A lysine on one of the target's strands sits in the midst of this binding site, offering a partner its backbone for strand pairing, its long hydrocarbon stem for packing and a positive charge at its tip. The target is a DUF4907 domain-containing protein from Flavobacterium, and the sequence used may be just one domain of it.

Target sequence: MFLFVSCNKAESFKVQSLKTNSGWGYTISKDDKIIIKQTVIPVISDNKSFKTEKEALSVGNLVLQKLKDDLSPTVTKKDLFLLAIKT

The starting design is a minibinder of 92 residues: ETAIERAVKEFKKAVNKGLFGGDPLELIVGDILILVDLSINADGSYQADITFYKLKNGKIESKDPVERFEVESFDKDDLVDKFEFVVEKFFQ

Folding the sequences together gives this model.
């Protein structure tokens, strides 16, 4: 019986929450290796963490989806507004 | 050589010289200023805090960055690879 291993081009991106000193952030992993860590809300001059795990994961999932779509993983203030992120 | 390639080379030089805990590295690619704060975490891993600002007329247009990423590794060469990845993705 032949076991054929097809070369799968689908990348294994994952997001996980991260507890910070002042709140929450996230990590993005590719093939079980963390490639991005985010302990602060991007695009805000303050060095604030996300207030809740849910908020961190909603933004982290957006970044993950952008990476999966081969787009720039940039988060905008409009994204934060649409995701109801408290800044 | 592209501006991104030059920025990655400058980052690699700073990492290899062990310039951790000092003033941020300033890199310019097009109309973006990339500020890189190199540090060593408590567990001994290397970290780069990467902040992107839009420039207008050679000055930061807003105190709010247009993006931030944090990358870390126990291996300097891997840190450079992660830096290159996030910078290339930002400009994609």
């Amino acid at each position: 019986m032949f076991l054929f291993v097809s070369c799968n081009k689908a990348e294994s991106f994952k997001v996980q929450s991260l507890k910070t000193n002042s709140g929450w952030g996230y990590t993005i992993s590719k093939d079980d290796k963390i490639i991005i860590k985010q302990t602060v809300i991007p695009v805000i001059s303050d060095n604030k963490s996300f207030k809740t795990e849910k908020e961190a994961l909603s933004v982290g999932n957006l970044v993950l989806q952008k990476l999966k779509d081969d787009l720039s993983p940039t988060v905008t203030k409009k994204d934060l507004f649409l995701l109801a992120i408290k800044t | 050589e592209t501006a991104i390639e030059r920025a990655v080379k400058e980052f690699k030089k700073a990492v290899n010289k062990g310039l951790f805990g000092g003033d941020p590295l300033e890199l310019i690619v097009g109309d973006i200023l990339i500020l890189v704060d190199l540090s060593i975490n408590a567990d001994g891993s290397y970290q780069a805090d990467i902040t992107f600002y839009k420039l207008k007329n050679g000055k930061i247009e807003s105190k709010d960055p247009v993006e931030r990423f944090e990358v870390e590794s126990f291996d300097k060469d891997d840190l450079v690879d992660k830096f290159e990845f996030v910078v290339e993705k930002f400009f994609q």

All structures here are models, and it is computation, not experiment, that decides whether a replacement strengthens binding, weakens it or leaves it alone.

The lysine is target K37, and the binder's fourth strand pairs with it through E70. The binder loop preceding that strand meets target V43, I44, S45 and K77, while the binder's second helix runs across target K33 to I36 and reaches the target loop from D70 to P73. Each variant is made from the current lead, at first the starting design, and is compared with it.

The replacement E70I brings a large predicted loss. Besides pairing its backbone with target K37, the glutamate lies against target K37, Q38 and T39 and hydrogen-bonds to the backbone and side chain of T39. An isoleucine side chain cannot make such bonds, which may account for the result. The variant has no reliable modelled pose, so its own contacts are unknown.

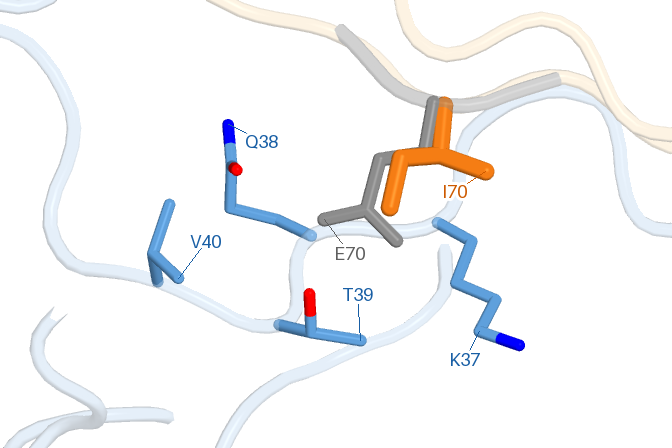
E70I beside target K37, Q38, T39 and V40, with the old side chain in gray, the new one in orange and target residues in blue. The close-ups each come from a single predicted structure, whose polar contacts are dashed; the text goes by what most predictions agree on, which may be fewer bonds.

In the binder's loop, D64E is predicted to diminish binding sharply. The aspartate rests against target I44, hydrogen-bonds to the backbone and side chain of target S45, and forms a salt bridge with target K77. Glutamate keeps only the salt bridge. The charge is the same, so the extra methylene probably pushes the carboxylate out of position for S45.

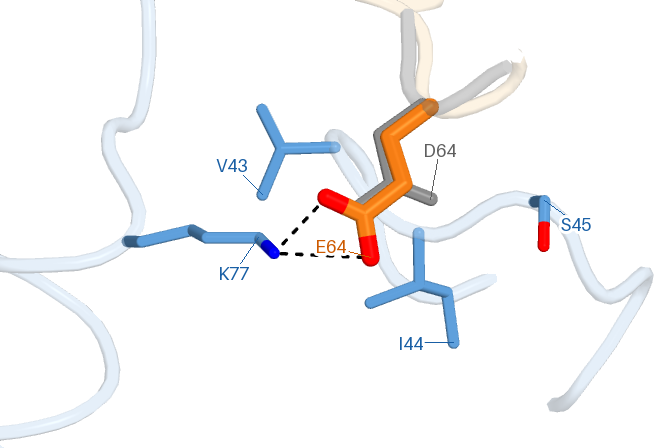
D64E with target V43, I44, S45 and K77.

With E70D, predicted affinity falls steeply. Aspartate retains the negative charge but has a shorter reach, which could compromise the hydrogen bonds that glutamate makes to target T39. That is only an inference, since this variant cannot be placed on the target with confidence.

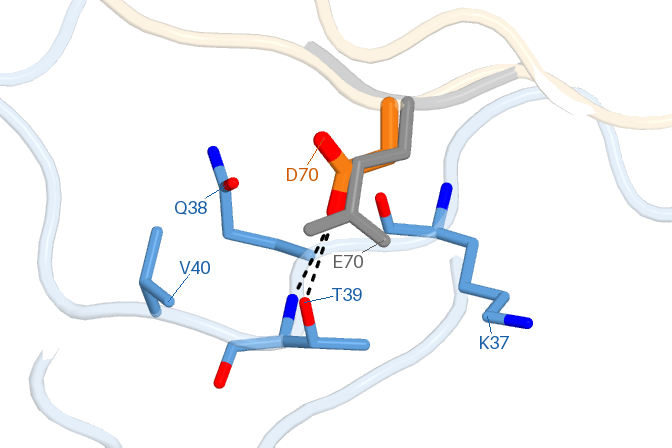
E70D next to target K37, Q38, T39 and V40.

E72F, farther along the fourth strand, is expected to help, and the variant becomes the current lead. The glutamate lies against target K37 and forms a salt bridge with it. Phenylalanine gives up the bridge, stays against the lysine and also reaches target I34. A nonpolar neighbor for the lysine's stem seems to be worth more here than a partner for its charge. Elsewhere, binder P65 shifts from target I44 to S45, and binder R68 loses its hydrogen bonds to the backbone of those residues.

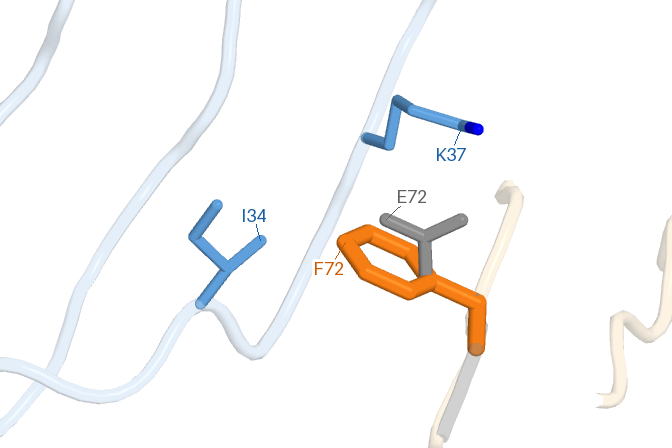
E72F with target I34 and K37.

D64V is predicted to be strongly deleterious. Valine finds nonpolar contact with target V43 and I44, but forfeits the hydrogen bonds to target S45 and the salt bridge with target K77. Binder P65 also comes away from target V43 and S45. Taken with D64E, this suggests that the position needs both aspartate's carboxylate and its short length.

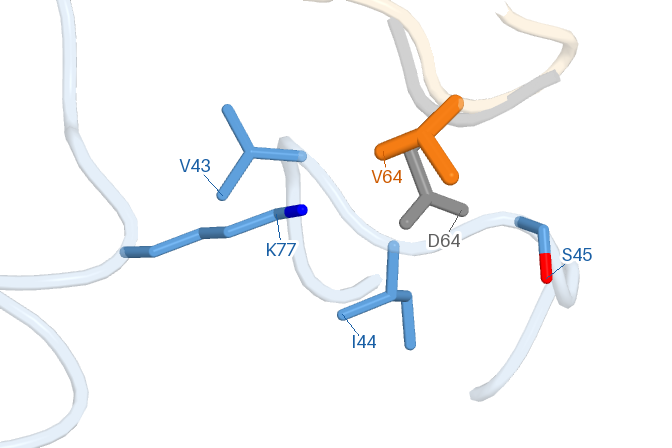
D64V among target V43, I44, S45 and K77.

E67Q gives a predicted gain and is carried forward alongside E72F. Glutamine stays against target T74, though glutamate's hydrogen bond to the backbone of target V75 disappears. Meanwhile binder D64 and P65 regain contact with target I44, and binder R68 adds a backbone-to-backbone hydrogen bond with target P42. The benefit may come from this closer seating of the neighbors, or from removing a charge from fairly nonpolar surroundings.

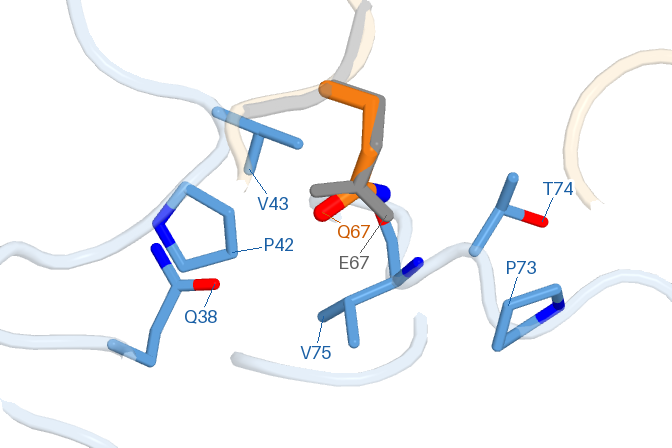
E67Q near target P42, V43, P73, T74 and V75.

In the second helix, D78N is expected to hurt. The aspartate forms a salt bridge with target K33, whereas asparagine, similar in size but uncharged, makes no lasting contact with the target. With shape so little altered, the missing charge pair is the likely cause.

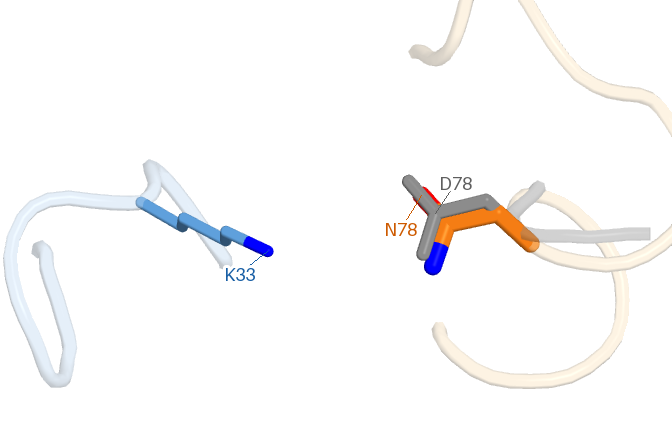
D78N and target K33.

Combining F85P with K89Y leads to a large predicted loss. In the current lead, F85 lies against target I35 and L67, while K89 forms a salt bridge with target D70 and contacts target S72 and P73. Proline tends to disrupt a helix, and tyrosine cannot supply the positive charge. Either could be responsible, and no trustworthy pose emerges for the variant.

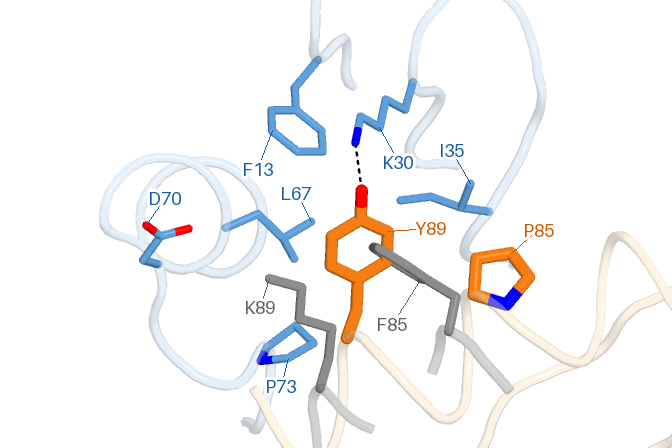
F85P and K89Y with target F13, I35, L67, D70 and P73.

When R68E is paired with F90Y, predicted affinity falls a long way. The arginine is extensively engaged with a target loop, lying against V40 and P42 and hydrogen-bonding to N47 and the backbone of I41, I44 and D46. Binder F90 contacts target S72 and T74. Glutamate's side chain cannot donate hydrogen bonds to backbone carbonyls as arginine's can, making it the natural suspect, but the variant's placement is uncertain and the two replacements are not separated.

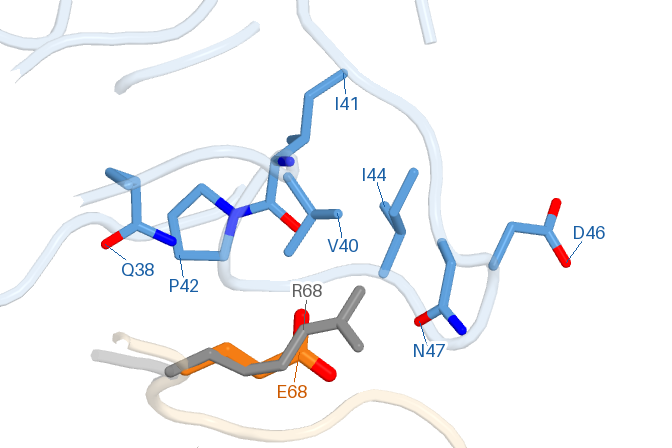
R68E, laid onto the earlier design's pose, with target V40, I41, P42, I44, D46 and N47.

R68K and E70D together are predicted to diminish binding greatly. The lysine keeps contacts with target Q38, P42 and N47, but loses target V40 and the hydrogen bonds to the backbone of target I41, I44 and D46. The aspartate still pairs with target K37 and bonds to the side chain of target T39, yet no longer reaches that threonine's backbone. Preserving charge evidently does not preserve these networks. Since E70D alone is already a large predicted loss, the cost of R68K is unknown.

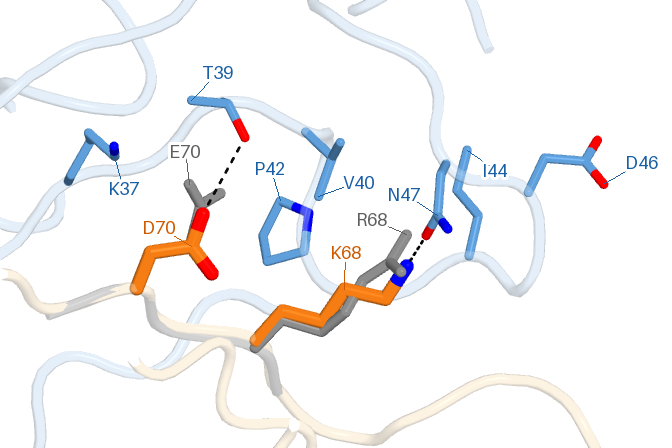
R68K and E70D with target K37, T39, V40, P42, I44, D46 and N47.

The variant carrying F69I and F90E is predicted to be deleterious. Binder F69 spans target I36 and P73, and isoleucine retains only I36. Glutamate at position 90 hydrogen-bonds to target S72 and T74, replacing the ring's packing against T74. Among other shifts, binder V86 loses target I36. Thinner nonpolar packing is a plausible explanation, though it cannot be assigned to either replacement.

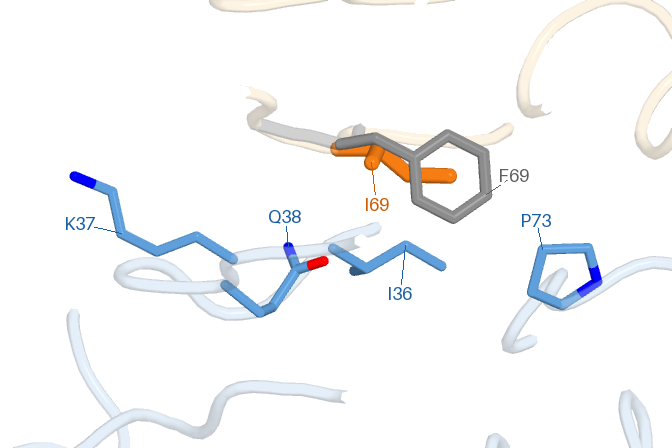
F69I beside target I36, K37, Q38 and P73.

F69W with F72G is expected to hurt. Tryptophan maintains the contacts with target I36 and P73 and extends to target T74, while binder Q67 loses touch with T74 and binder R68 loses its backbone bond to target P42. Glycine, having no side chain, abandons target I34 and K37. Crowding by the larger ring, lost packing at position 72 and a floppier strand could each contribute.

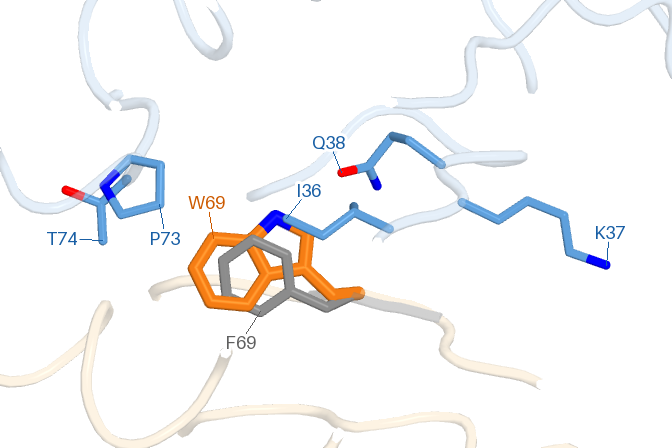
F69W beside target I36, K37, Q38, P73 and T74.

I50L and Q67M are together predicted to boost binding, and both enter the current lead. Where glutamine touches only target T74, methionine lies against target P42, T74 and V75, a patch that should suit a flexible, nonpolar side chain. Position 50, in the binder's third strand, has no persistent target contact before or after. The contacts thus point toward methionine, but an effect of leucine within the binder cannot be excluded.

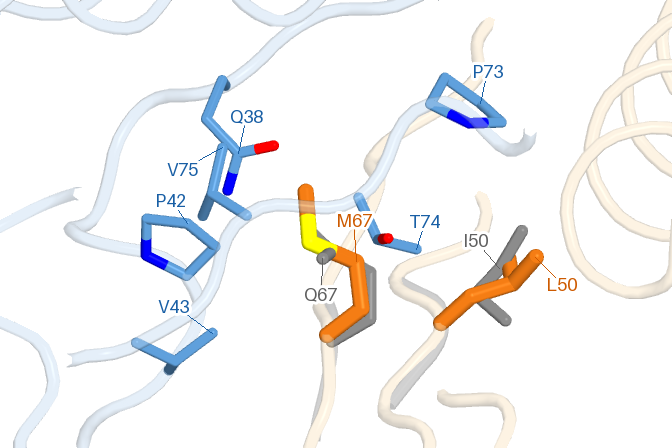
Q67M and I50L, with target P42, V43, P73, T74 and V75.

Predicted affinity falls with M67Y and D78Q. Tyrosine keeps methionine's partners and adds target V43, but glutamine only grazes target K33, and the salt bridge there is gone. This echoes D78N, so the missing charge may be enough to explain the result. Whether tyrosine itself is favorable remains open, as a wider contact need not be a better fit.

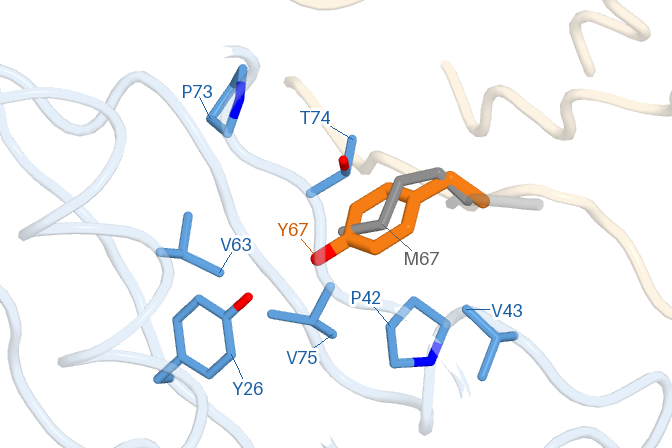
M67Y among target Y26, P42, V43, V63, T74 and V75.

M67N combined with K89R is predicted to be neutral, so neither is kept. Asparagine gives up target P42 and V75 in exchange for hydrogen bonds to target T74 and the backbone of target P73. Arginine preserves the salt bridge with target D70 and hydrogen-bonds to the backbone of target L67. Binder E70 also gains a salt bridge with target K37 while losing its bond to the backbone of target T39. These trades may roughly cancel.

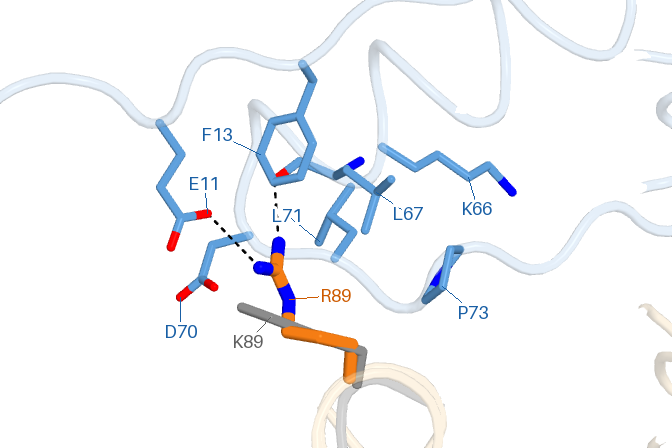
K89R with target F13, K66, L67, D70, L71 and P73.

K63Q leaves predicted affinity about where it is, and the current lead stands. The lysine, in the binder's loop, leans on target S45. Glutamine hardly reaches that serine, and binder D64 loses contact with target I44. Neither of these contacts appears to contribute much.

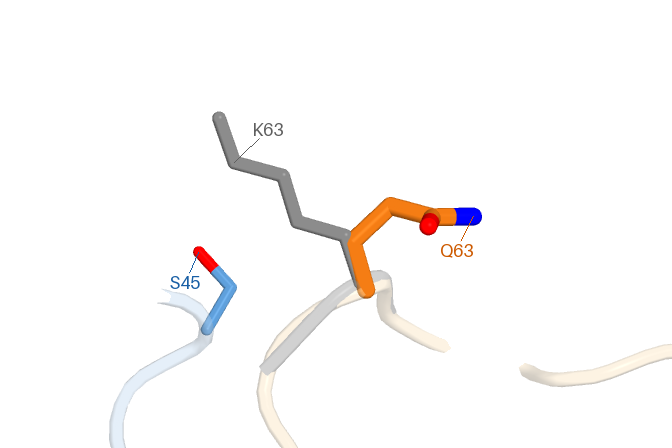
K63Q next to target S45.

F72L makes essentially no predicted difference and is not adopted. Leucine stays against target K37 but lacks phenylalanine's contact with target I34. This refines the reading of E72F: nonpolar contact with the lysine seems to suffice, with no special need for an aromatic ring or for reaching I34.

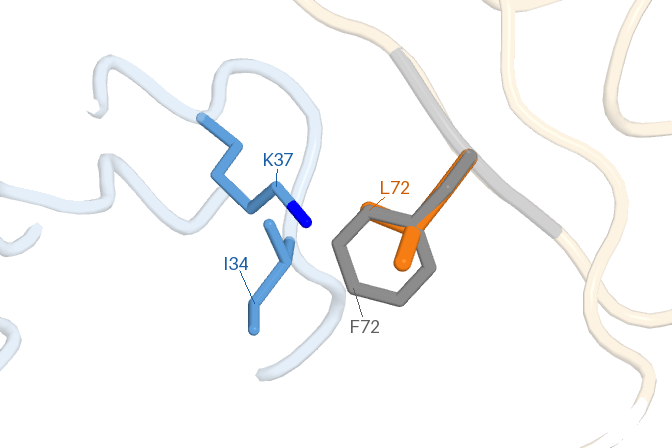
F72L with target I34 and K37.

V86M plus F90Y, both in the second helix, gives a predicted loss. Methionine touches target I36 as valine does, and tyrosine keeps phenylalanine's contacts with target S72 and T74, so the local contacts do not explain the outcome. Nearby, binder F85 loses target L67 and binder Q92 no longer rests against target D70, perhaps because the bulkier side chains nudge the helix.

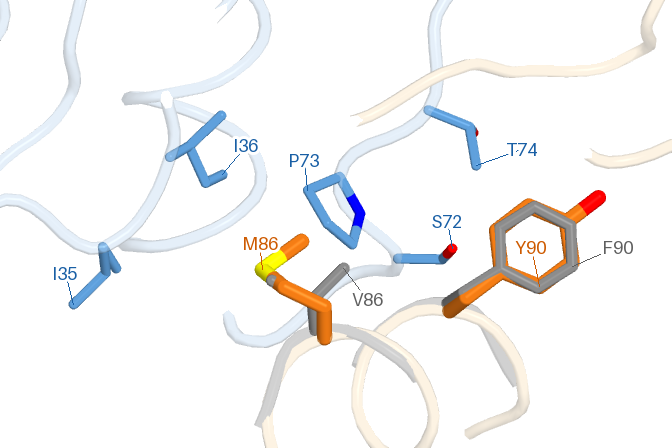
V86M and F90Y with target I35, I36, S72, P73 and T74.

The best design overall carries I50L, E67M (reached by way of glutamine) and E72F. It shows a large predicted gain over the start, and its interface is modelled with confidence.

Final sequence: ETAIERAVKEFKKAVNKGLFGGDPLELIVGDILILVDLSINADGSYQADLTFYKLKNGKIESKDPVMRFEVFSFDKDDLVDKFEFVVEKFFQ

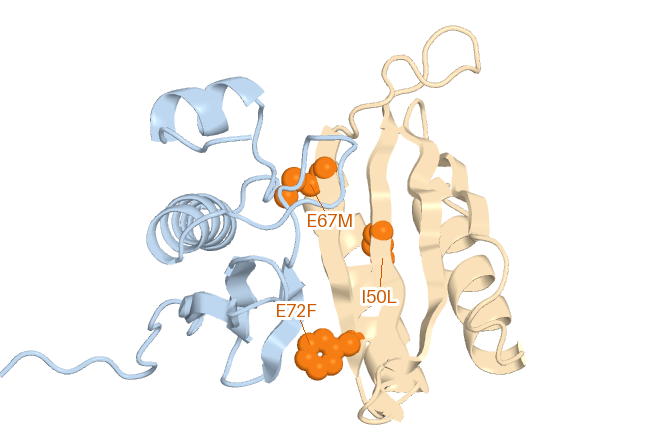
The whole final complex, with the target in pale blue, the binder in pale orange and the side chains that differ from the start as orange spheres.

Against this target, the predictions favor a binder that pairs a strand with target K37 and holds the neighboring loop with precisely sized polar side chains. Binder position 70 calls for glutamate to reach target T39, and position 64 for aspartate to link target S45 and K77. Arginine at 68 and a negative charge at 78, facing target K33, also look worth keeping, although the evidence for arginine comes only from paired replacements.

Around these anchors, the predictions favor nonpolar side chains: phenylalanine or leucine at binder position 72 against target K37, and methionine at 67 against target P42, T74 and V75, though asparagine there does about as well when accompanied by K89R. Paired replacements also support retaining binder F69, F85, V86 and F90 over the surface around target I35, I36 and P73, with a positive residue at 89 for target D70. Binder position 63 tolerates glutamine. The changes to avoid, by these predictions, are resizing or removing the acids at 64 and 70 and neutralizing position 78, and probably also reversing the charge at 68, or putting glycine in the pairing strand or proline in the contacting helix.